Substitutions in a minibinder against a Lysobacter DUF2247 family protein

The target is a DUF2247 family protein from Lysobacter, and the sequence used here may be just one domain of it. The site is a patch of helix and loop in its C-terminal half, where charged side chains lie beside aromatic and aliphatic ones. Every structure and binding effect below is predicted by computation, and none is measured in a lab.

Target sequence: MTNRALDYEFVRSLVSLTWREAYWGYQHGLIRWEALKDLAGDKLVQGSEKAYEIELAGLSAVEAHESEGLAKQLADQEMPTEVGRDQQVWLFLVLADLYLRRNEVEDAFADIEVIYADFGYPEEIEGFVRFMPPSDGYEPLTHSHQENLQRSHRLWVQYLQAHGFDTGVDASD

Starting binder, 64 residues: MTSEKYYEMWKDLLERFFEKGKEEGISNEEVYEKFGKGFITAAIVVLDEEYVKKFKELVEELRK

This is the structural model for those sequences.
């Protein structure tokens, strides 16, 4: 389920993508070529004059296959990011998207488990991955299923809020 | 989700953990101690008895 493509309007509401981040997301199937085109358009509206952004923003649907190469050129012009930062940005976006859809999927925590594996077992979300031993002495077998789910939901919300996502739910509730 | 659907999903994830351990030179016993026990705990909480038994057998096979 981690290969669900995200809408650019959702992505831009939460983060300002660099071209390295956008290219990483595209390579991993997290956004489609239209998002690359739309990002280029946003850069131009903001005053950029980069030739590759002008070309990318101008692509028609029949030229969609050119979008990856243009995005790669734009990404290559940026300073290298620290190892893992592109992945961290997309992990957050994928988990934020899932949170908005959590009551429409069969089991959001099952989806989190697949995301955990697909994103290389990121330590920062282990607290709400059901098969990972808690690091804080919490013992799932001594609590009800409902209590375990409530704890996991709370930790998921804390993660999202720490990354700037407005859950609409007070974490103290 | 049904116990069967959970079992198939967790089997796949568990196999990924053991494969990653082999790639990193971590013994199957160490993978079991770090991760496999957590999967068994999750199985006890979530799966019905038939599938808990199947899952424990799977973990023991992969642990070898």
């Amino acid at each position: 389920m981690t290969n669900r493509a995200l809408d650019y309007e959702f992505v831009r509401s939460l983060v300002s993508l660099t071209w390295r981040e956008a290219y990483w997301g595209y390579q991993h199937g997290l956004i489609r070529w239209e998002a690359l085109k739309d990002l280029a358009g946003d850069k131009l509206v903001q005053g950029s004059e980069k030739a590759y952004e002008i070309e990318l923003a101008g692509l028609s649907a029949v030229e969609a296959h050119e979008s990856e190469g243009l995005a790669k050129q734009l990404a290559d012009q940026e300073m290298p990011t620290e190892v893992g930062r592109d992945q961290q940005v997309w992990l957050f976006l994928v988990l934020a998207d899932l949170y908005l859809r959590r009551n429409e999927v069969e089991d959001a925590f099952a989806d989190i488990e697949v995301i955990y594996a697909d994103f290389g077992y990121p330590e920062e979300i282990e607290g709400f991955v059901r098969f990972m031993p808690p690091s804080d002495g919490y013992e799932p077998l001594t609590h009800s299923h409902q209590e375990n789910l409530q704890r996991s939901h709370r930790l998921w919300v804390q993660y999202l809020q720490a990354h700037g996502f407005d859950t609409g739910v007070d974490a103290s509730d | 989700m049904t116990s069967e659907k959970y079992y198939e999903m967790w089997k796949d994830l568990l196999e990924r953990f053991f494969e990653k351990g082999k790639e990193e030179g971590i013994s199957n016993e160490e993978v079991y101690e770090k991760f496999g026990k957590g999967f068994i705990t999750a199985a006890i909480v979530v799966l019905d008895e038939e599938y808990v038994k199947k899952f424990k057998e799977l973990v023991e096979e992969l642990r070898k």

The binder's first helix runs from the target's Glu106 and Asp107, past Glu113, to Asp118 and Tyr121. Its second helix lies against the target's Phe131, Met132, Pro140 and Leu141. All substitutions are in the binder, and any residue numbered above 100 belongs to the target. Each variant is compared with the parent, meaning the best design so far.

With Phe35Tyr+Phe39Leu, the binder is predicted to bind less strongly. Tyr35 still rests on the target's Met132 and Leu39 on Phe131. Elsewhere, Val45 picks up His145, while Tyr6 loses its hydrogen bond to Arg130. Leucine may be a poorer partner for Phe131 than another aromatic ring, but the two substitutions cannot be separated here. The starting design remains the parent.

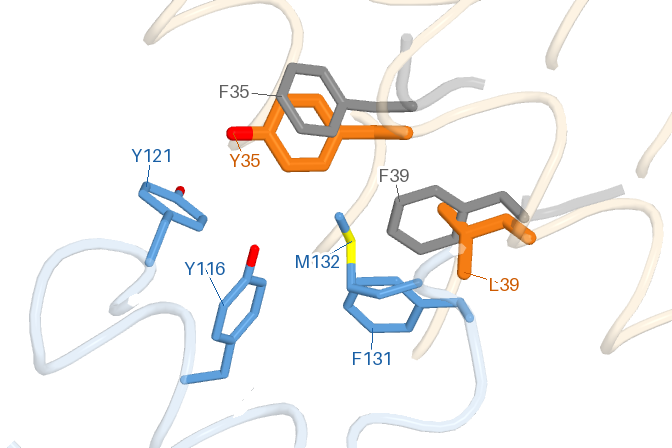
Phe35Tyr+Phe39Leu beside the target's Phe131 and Met132, with old side chains gray, new ones orange and target residues blue. In every panel, a dashed line is a polar contact in that particular model; the text counts only contacts that most of the models share.

Introducing Leu13Gln has essentially no effect on predicted binding. Leu13 contacts the target's Glu113 and Phe131, and glutamine keeps only Phe131, which Trp10 now also reaches. The Lys5 to Glu106 and Arg16 to Asp118 salt bridges both disappear. This parent seems to tolerate a neutral polar residue here, but the substitution is not kept.

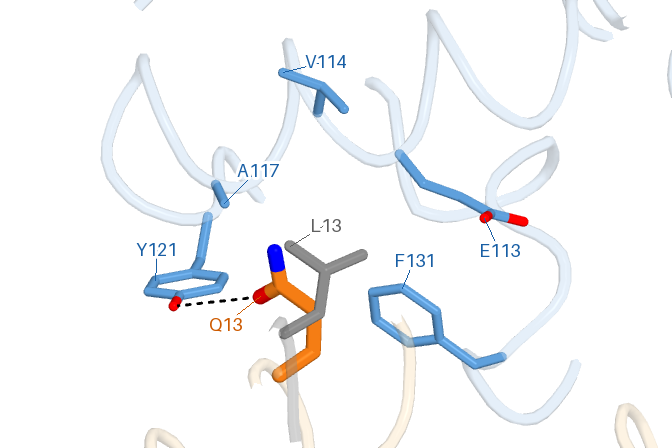
Leu13Gln with the target's Glu113, Val114, Ala117, Tyr121 and Phe131.

Next is Gly38Pro, and the predicted verdict is a loss. Gly38 only grazes the target's Phe131, whereas proline sits against Pro133 and the binder docks differently. Proline lacks the backbone NH that a helix needs, so it may distort the second helix, or its ring may simply force a new placement. Gly38 stays.

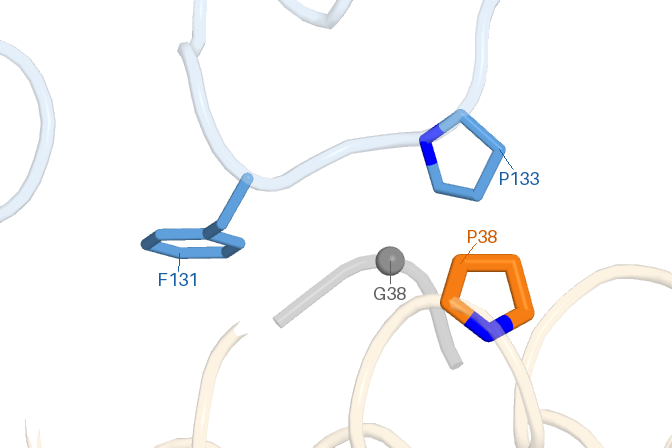
Gly38Pro with the target's Phe131 and Pro133.

For Lys20Ile, predicted affinity is lower than the parent's. Both side chains lie against the target's Tyr121, but the variant loses the Lys5 and Arg16 salt bridges and the contact between Leu13 and Glu113. A rigid, beta-branched side chain may nudge the first helix out of place. The parent is unchanged.

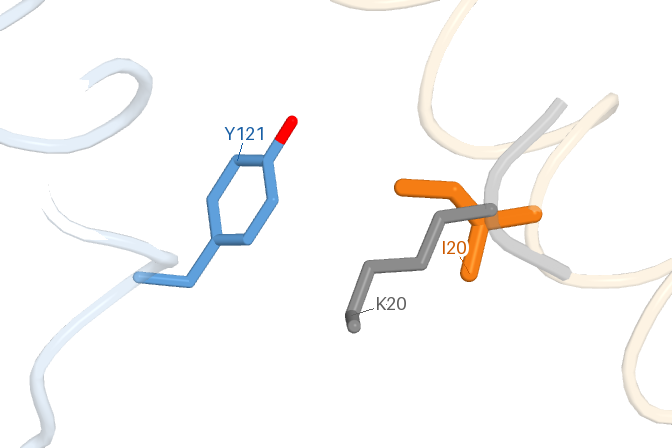
Lys20Ile next to the target's Tyr121.

The Leu13Arg variant has greatly diminished predicted binding. Leucine lies against the target's Glu113 and Phe131, but with arginine the complex cannot be modelled reliably. A nearby glutamate might seem to invite a positive charge, yet a long, charged side chain probably fits badly among the target's Val114, Ala117 and Phe131. It is discarded.

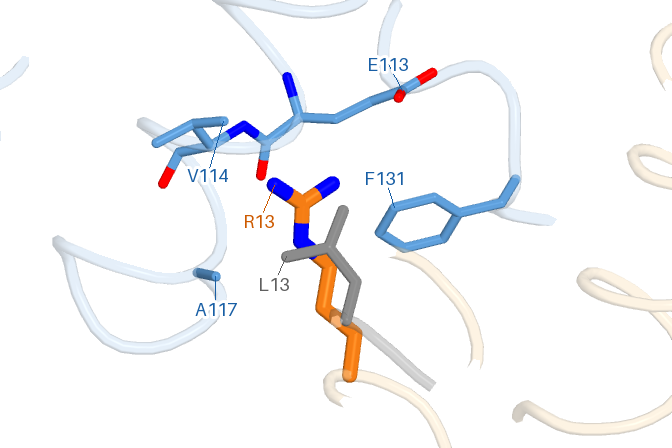
Leu13Arg with the target's Glu113, Val114, Ala117 and Phe131.

Taking the parent as the baseline, Phe39Asp sharply lowers predicted affinity. The ring that lay against the target's Phe131 is gone, and no trustworthy binding mode emerges. The likely cause is that a short carboxylate gives up hydrophobic contact and is costly to shield from water. Phe39 is retained.

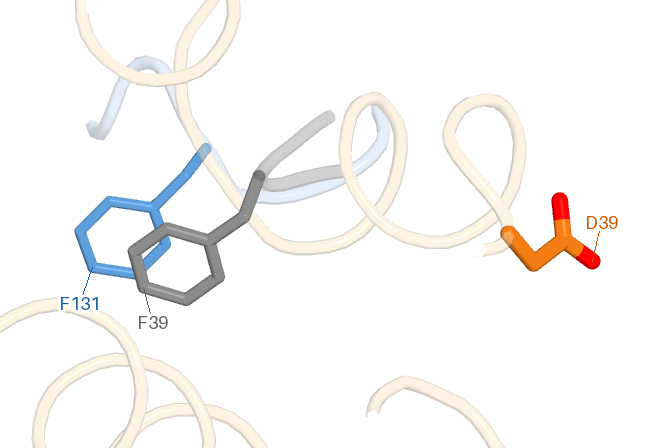
Phe39Asp near the target's Phe131, with the variant laid onto the earlier design's pose.

If the binder carries Arg16Gly, it is expected to bind about as strongly. Arg16 forms a salt bridge with the target's Asp118, while glycine merely brushes Tyr121. That bridge apparently adds little, as is common for ion pairs exposed to water. With nothing gained, the parent keeps its arginine.

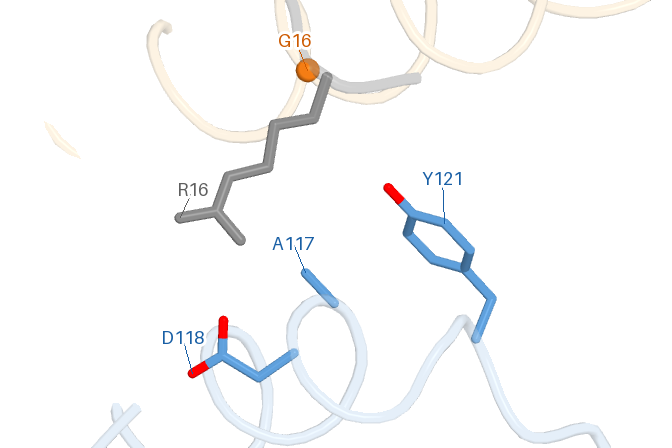
Arg16Gly with the target's Ala117, Asp118 and Tyr121.

Introducing Phe17Trp+Lys34Gln impairs predicted binding. Tryptophan meets the same target residues as phenylalanine, namely Tyr116, Tyr121 and Phe131, and position 34 hardly reaches Pro133 either way. The contacts do not explain the loss. Crowding by the larger ring is possible but untested on its own, and neither substitution is kept.

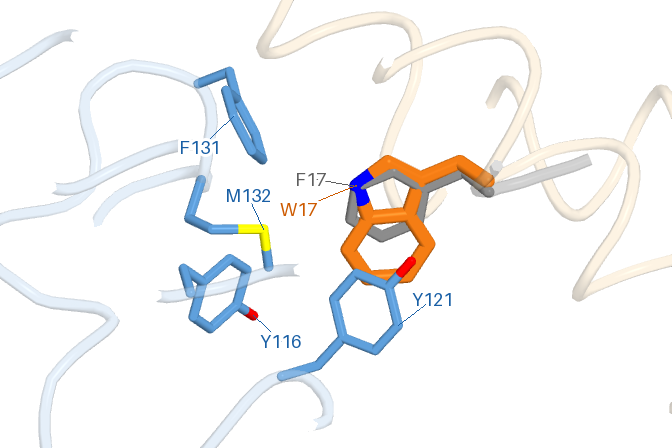
Phe17Trp among the target's Tyr116, Tyr121, Phe131 and Met132.

Next is Phe17Met+Ala42His, and the predicted verdict is a gain. Met17 gives up the target's Tyr116, keeps Tyr121 and Phe131, and adds a backbone hydrogen bond with Tyr121. His42 keeps alanine's contact with Phe131 and also lies against Arg130, hydrogen bonding to it. Meanwhile Tyr6 loses its own bond to Arg130, and Trp10 and Leu13 lose some packing. Flexible methionine may settle well among aromatic rings, and histidine suits a spot that is part polar and part aromatic, but neither can take the credit alone. This variant becomes the parent.

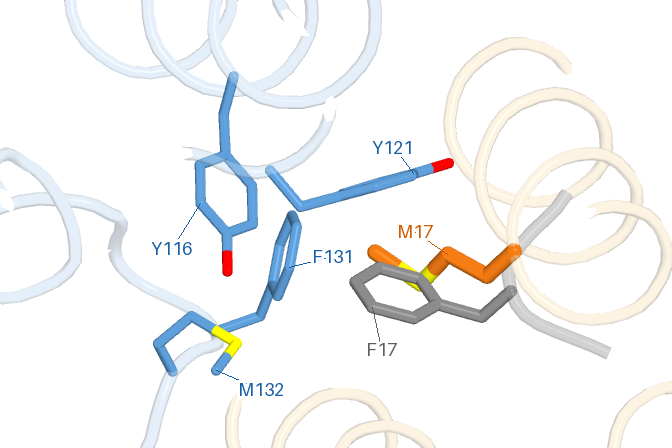
Phe17Met among the target's Tyr116, Tyr121, Phe131 and Met132.

For Lys5Arg+Leu13Gln, predicted affinity is much lower than the new parent's. Arg5 preserves the salt bridge with the target's Glu106. Leu13 in this parent rests on Glu113 and Val114, but glutamine scarcely reaches them or Ala117. Met9 also loses Val114, although Ile44 gains Leu141. Since Leu13Gln was neutral earlier, either the new parent depends more on leucine or Arg5 contributes to the drop. Both are dropped.

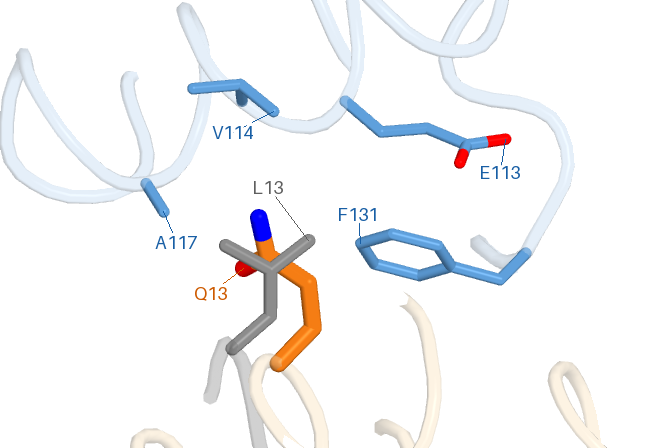
Leu13Gln with the target's Glu113, Val114, Ala117 and Phe131.

The Leu13Met+Lys20Met variant has greatly diminished predicted binding. Met13 keeps the target's Glu113 and Val114 and adds Ala117, Phe131 and a backbone hydrogen bond with Tyr121. Met20 stays on Tyr121, and Arg16 gains a hydrogen bond to the backbone of Ala117. However, the binder's Met1 no longer packs against Glu106, and the Lys5 salt bridge breaks. The first helix may have shifted unfavorably, with either substitution responsible, so extra contacts need not mean a better design. The parent stands.

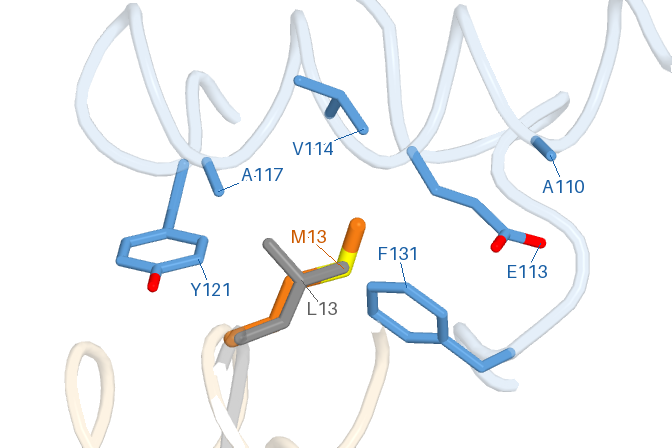
Leu13Met with the target's Ala110, Glu113, Val114, Ala117, Tyr121 and Phe131.

Against the same baseline, Lys20Asn raises predicted affinity. Asparagine lies against the target's Tyr121 as lysine did, and the binder's Phe35 now reaches that ring too. A short polar side chain may leave Tyr121 room to sit between the two helices, which would fit the poorer results of the variants carrying isoleucine or methionine here. Asn20 is carried forward into the parent.

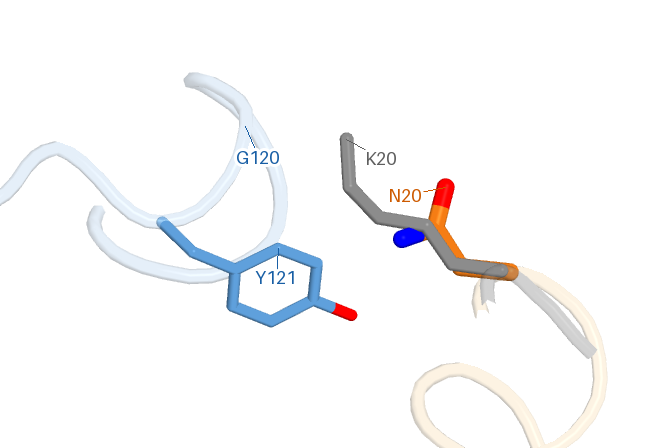
Lys20Asn beside the target's Gly120 and Tyr121.

With Trp10Lys, the binder is predicted to bind far less strongly. Tryptophan's hydrogen bond to the target's Glu113 becomes a salt bridge, but the new positive charge also lands close to Arg130. Repulsion and the loss of the large ring probably outweigh the ion pair. Trp10 stays.

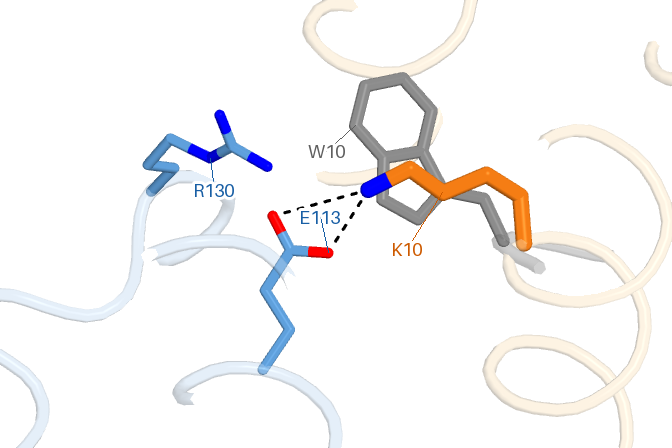
Trp10Lys with the target's Glu113 and Arg130.

Introducing Arg16Tyr severely impairs predicted binding. Arginine pairs with the target's Asp118, while the tyrosine variant yields no dependable model of the complex. Because glycine was tolerated in an earlier parent, the missing salt bridge is unlikely to be the whole story, and the bulky ring may be the trouble. It is not adopted.

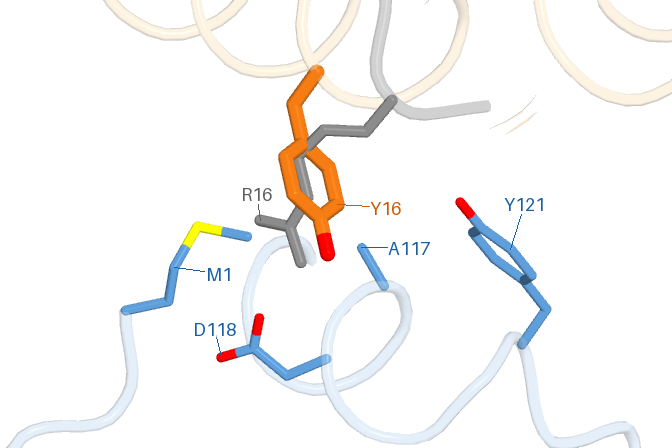
Arg16Tyr with the target's Met1, Ala117, Asp118 and Tyr121.

Next is Leu13Val, and the predicted verdict is a loss. Valine keeps the target's Val114, drops Glu113 and gains Ala117 and Phe131. Both Val13 and Met17 gain backbone hydrogen bonds with Tyr121, but Phe35 comes away from Tyr116 and Tyr121. The shorter side chain may let the first helix move in at the expense of the second helix's aromatic contacts. Leucine is kept.

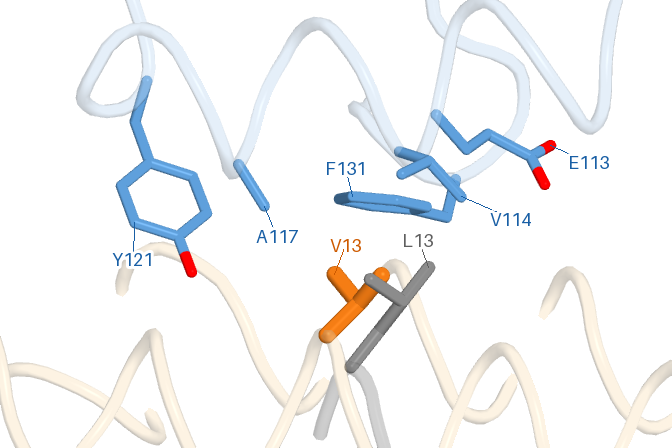
Leu13Val with the target's Glu113, Val114, Ala117, Tyr121 and Phe131.

For Val45Phe, predicted affinity is higher than the parent's. Valine falls just short of good contact with the target's Leu141 and His145, whereas phenylalanine presses against both and against Pro140. The ring seems to cover a largely nonpolar patch that valine left underused. This substitution is kept.

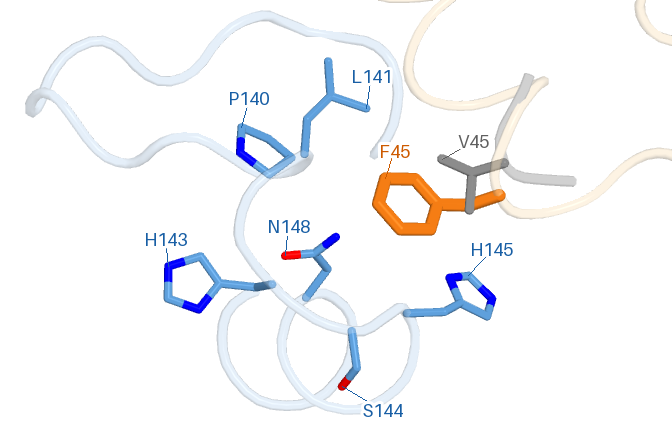
Val45Phe with the target's Pro140, Leu141, His143, Ser144, His145 and Asn148.

The best design overall is Phe17Met+Lys20Asn+Ala42His+Val45Phe. It is predicted to bind far better than the starting design, and its interface is modelled with confidence.

Final binder: MTSEKYYEMWKDLLERMFENGKEEGISNEEVYEKFGKGFITHAIFVLDEEYVKKFKELVEELRK

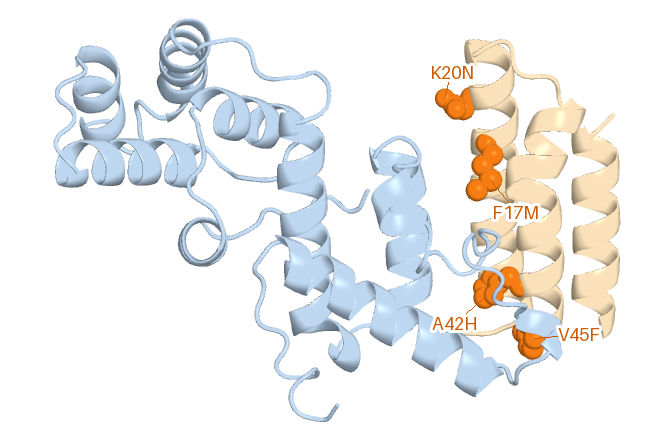
The whole final complex, with the target pale blue, the binder pale orange and side chains that differ from the start as orange spheres.

For this target, the predictions favor a hydrophobic core around its Phe131 and Tyr121, supplied by the binder's Met17, Phe35 and Phe39, with another aromatic ring at position 45 covering Pro140, Leu141 and His145. His42 bridges nonpolar and polar surfaces, touching Phe131 and hydrogen bonding to Glu113 and Arg130 in the final model, though it was only tested together with Met17. On the first helix, they favor tryptophan at 10 as a neutral donor to Glu113, leucine at 13 against Val114, and a short polar residue at 20 beside Tyr121. Lys5 and Tyr6 meet the acidic Glu106 and Asp107, but their contributions were never isolated, and the Arg16 salt bridge looks optional.

The predictions argue against arginine at 13, aspartate at 39, lysine at 10 near the target's Arg130, tyrosine at 16, proline at 38, and beta-branched residues at 13 or 20. No replacement for Leu13 improves predicted binding, even when it touches more of the target.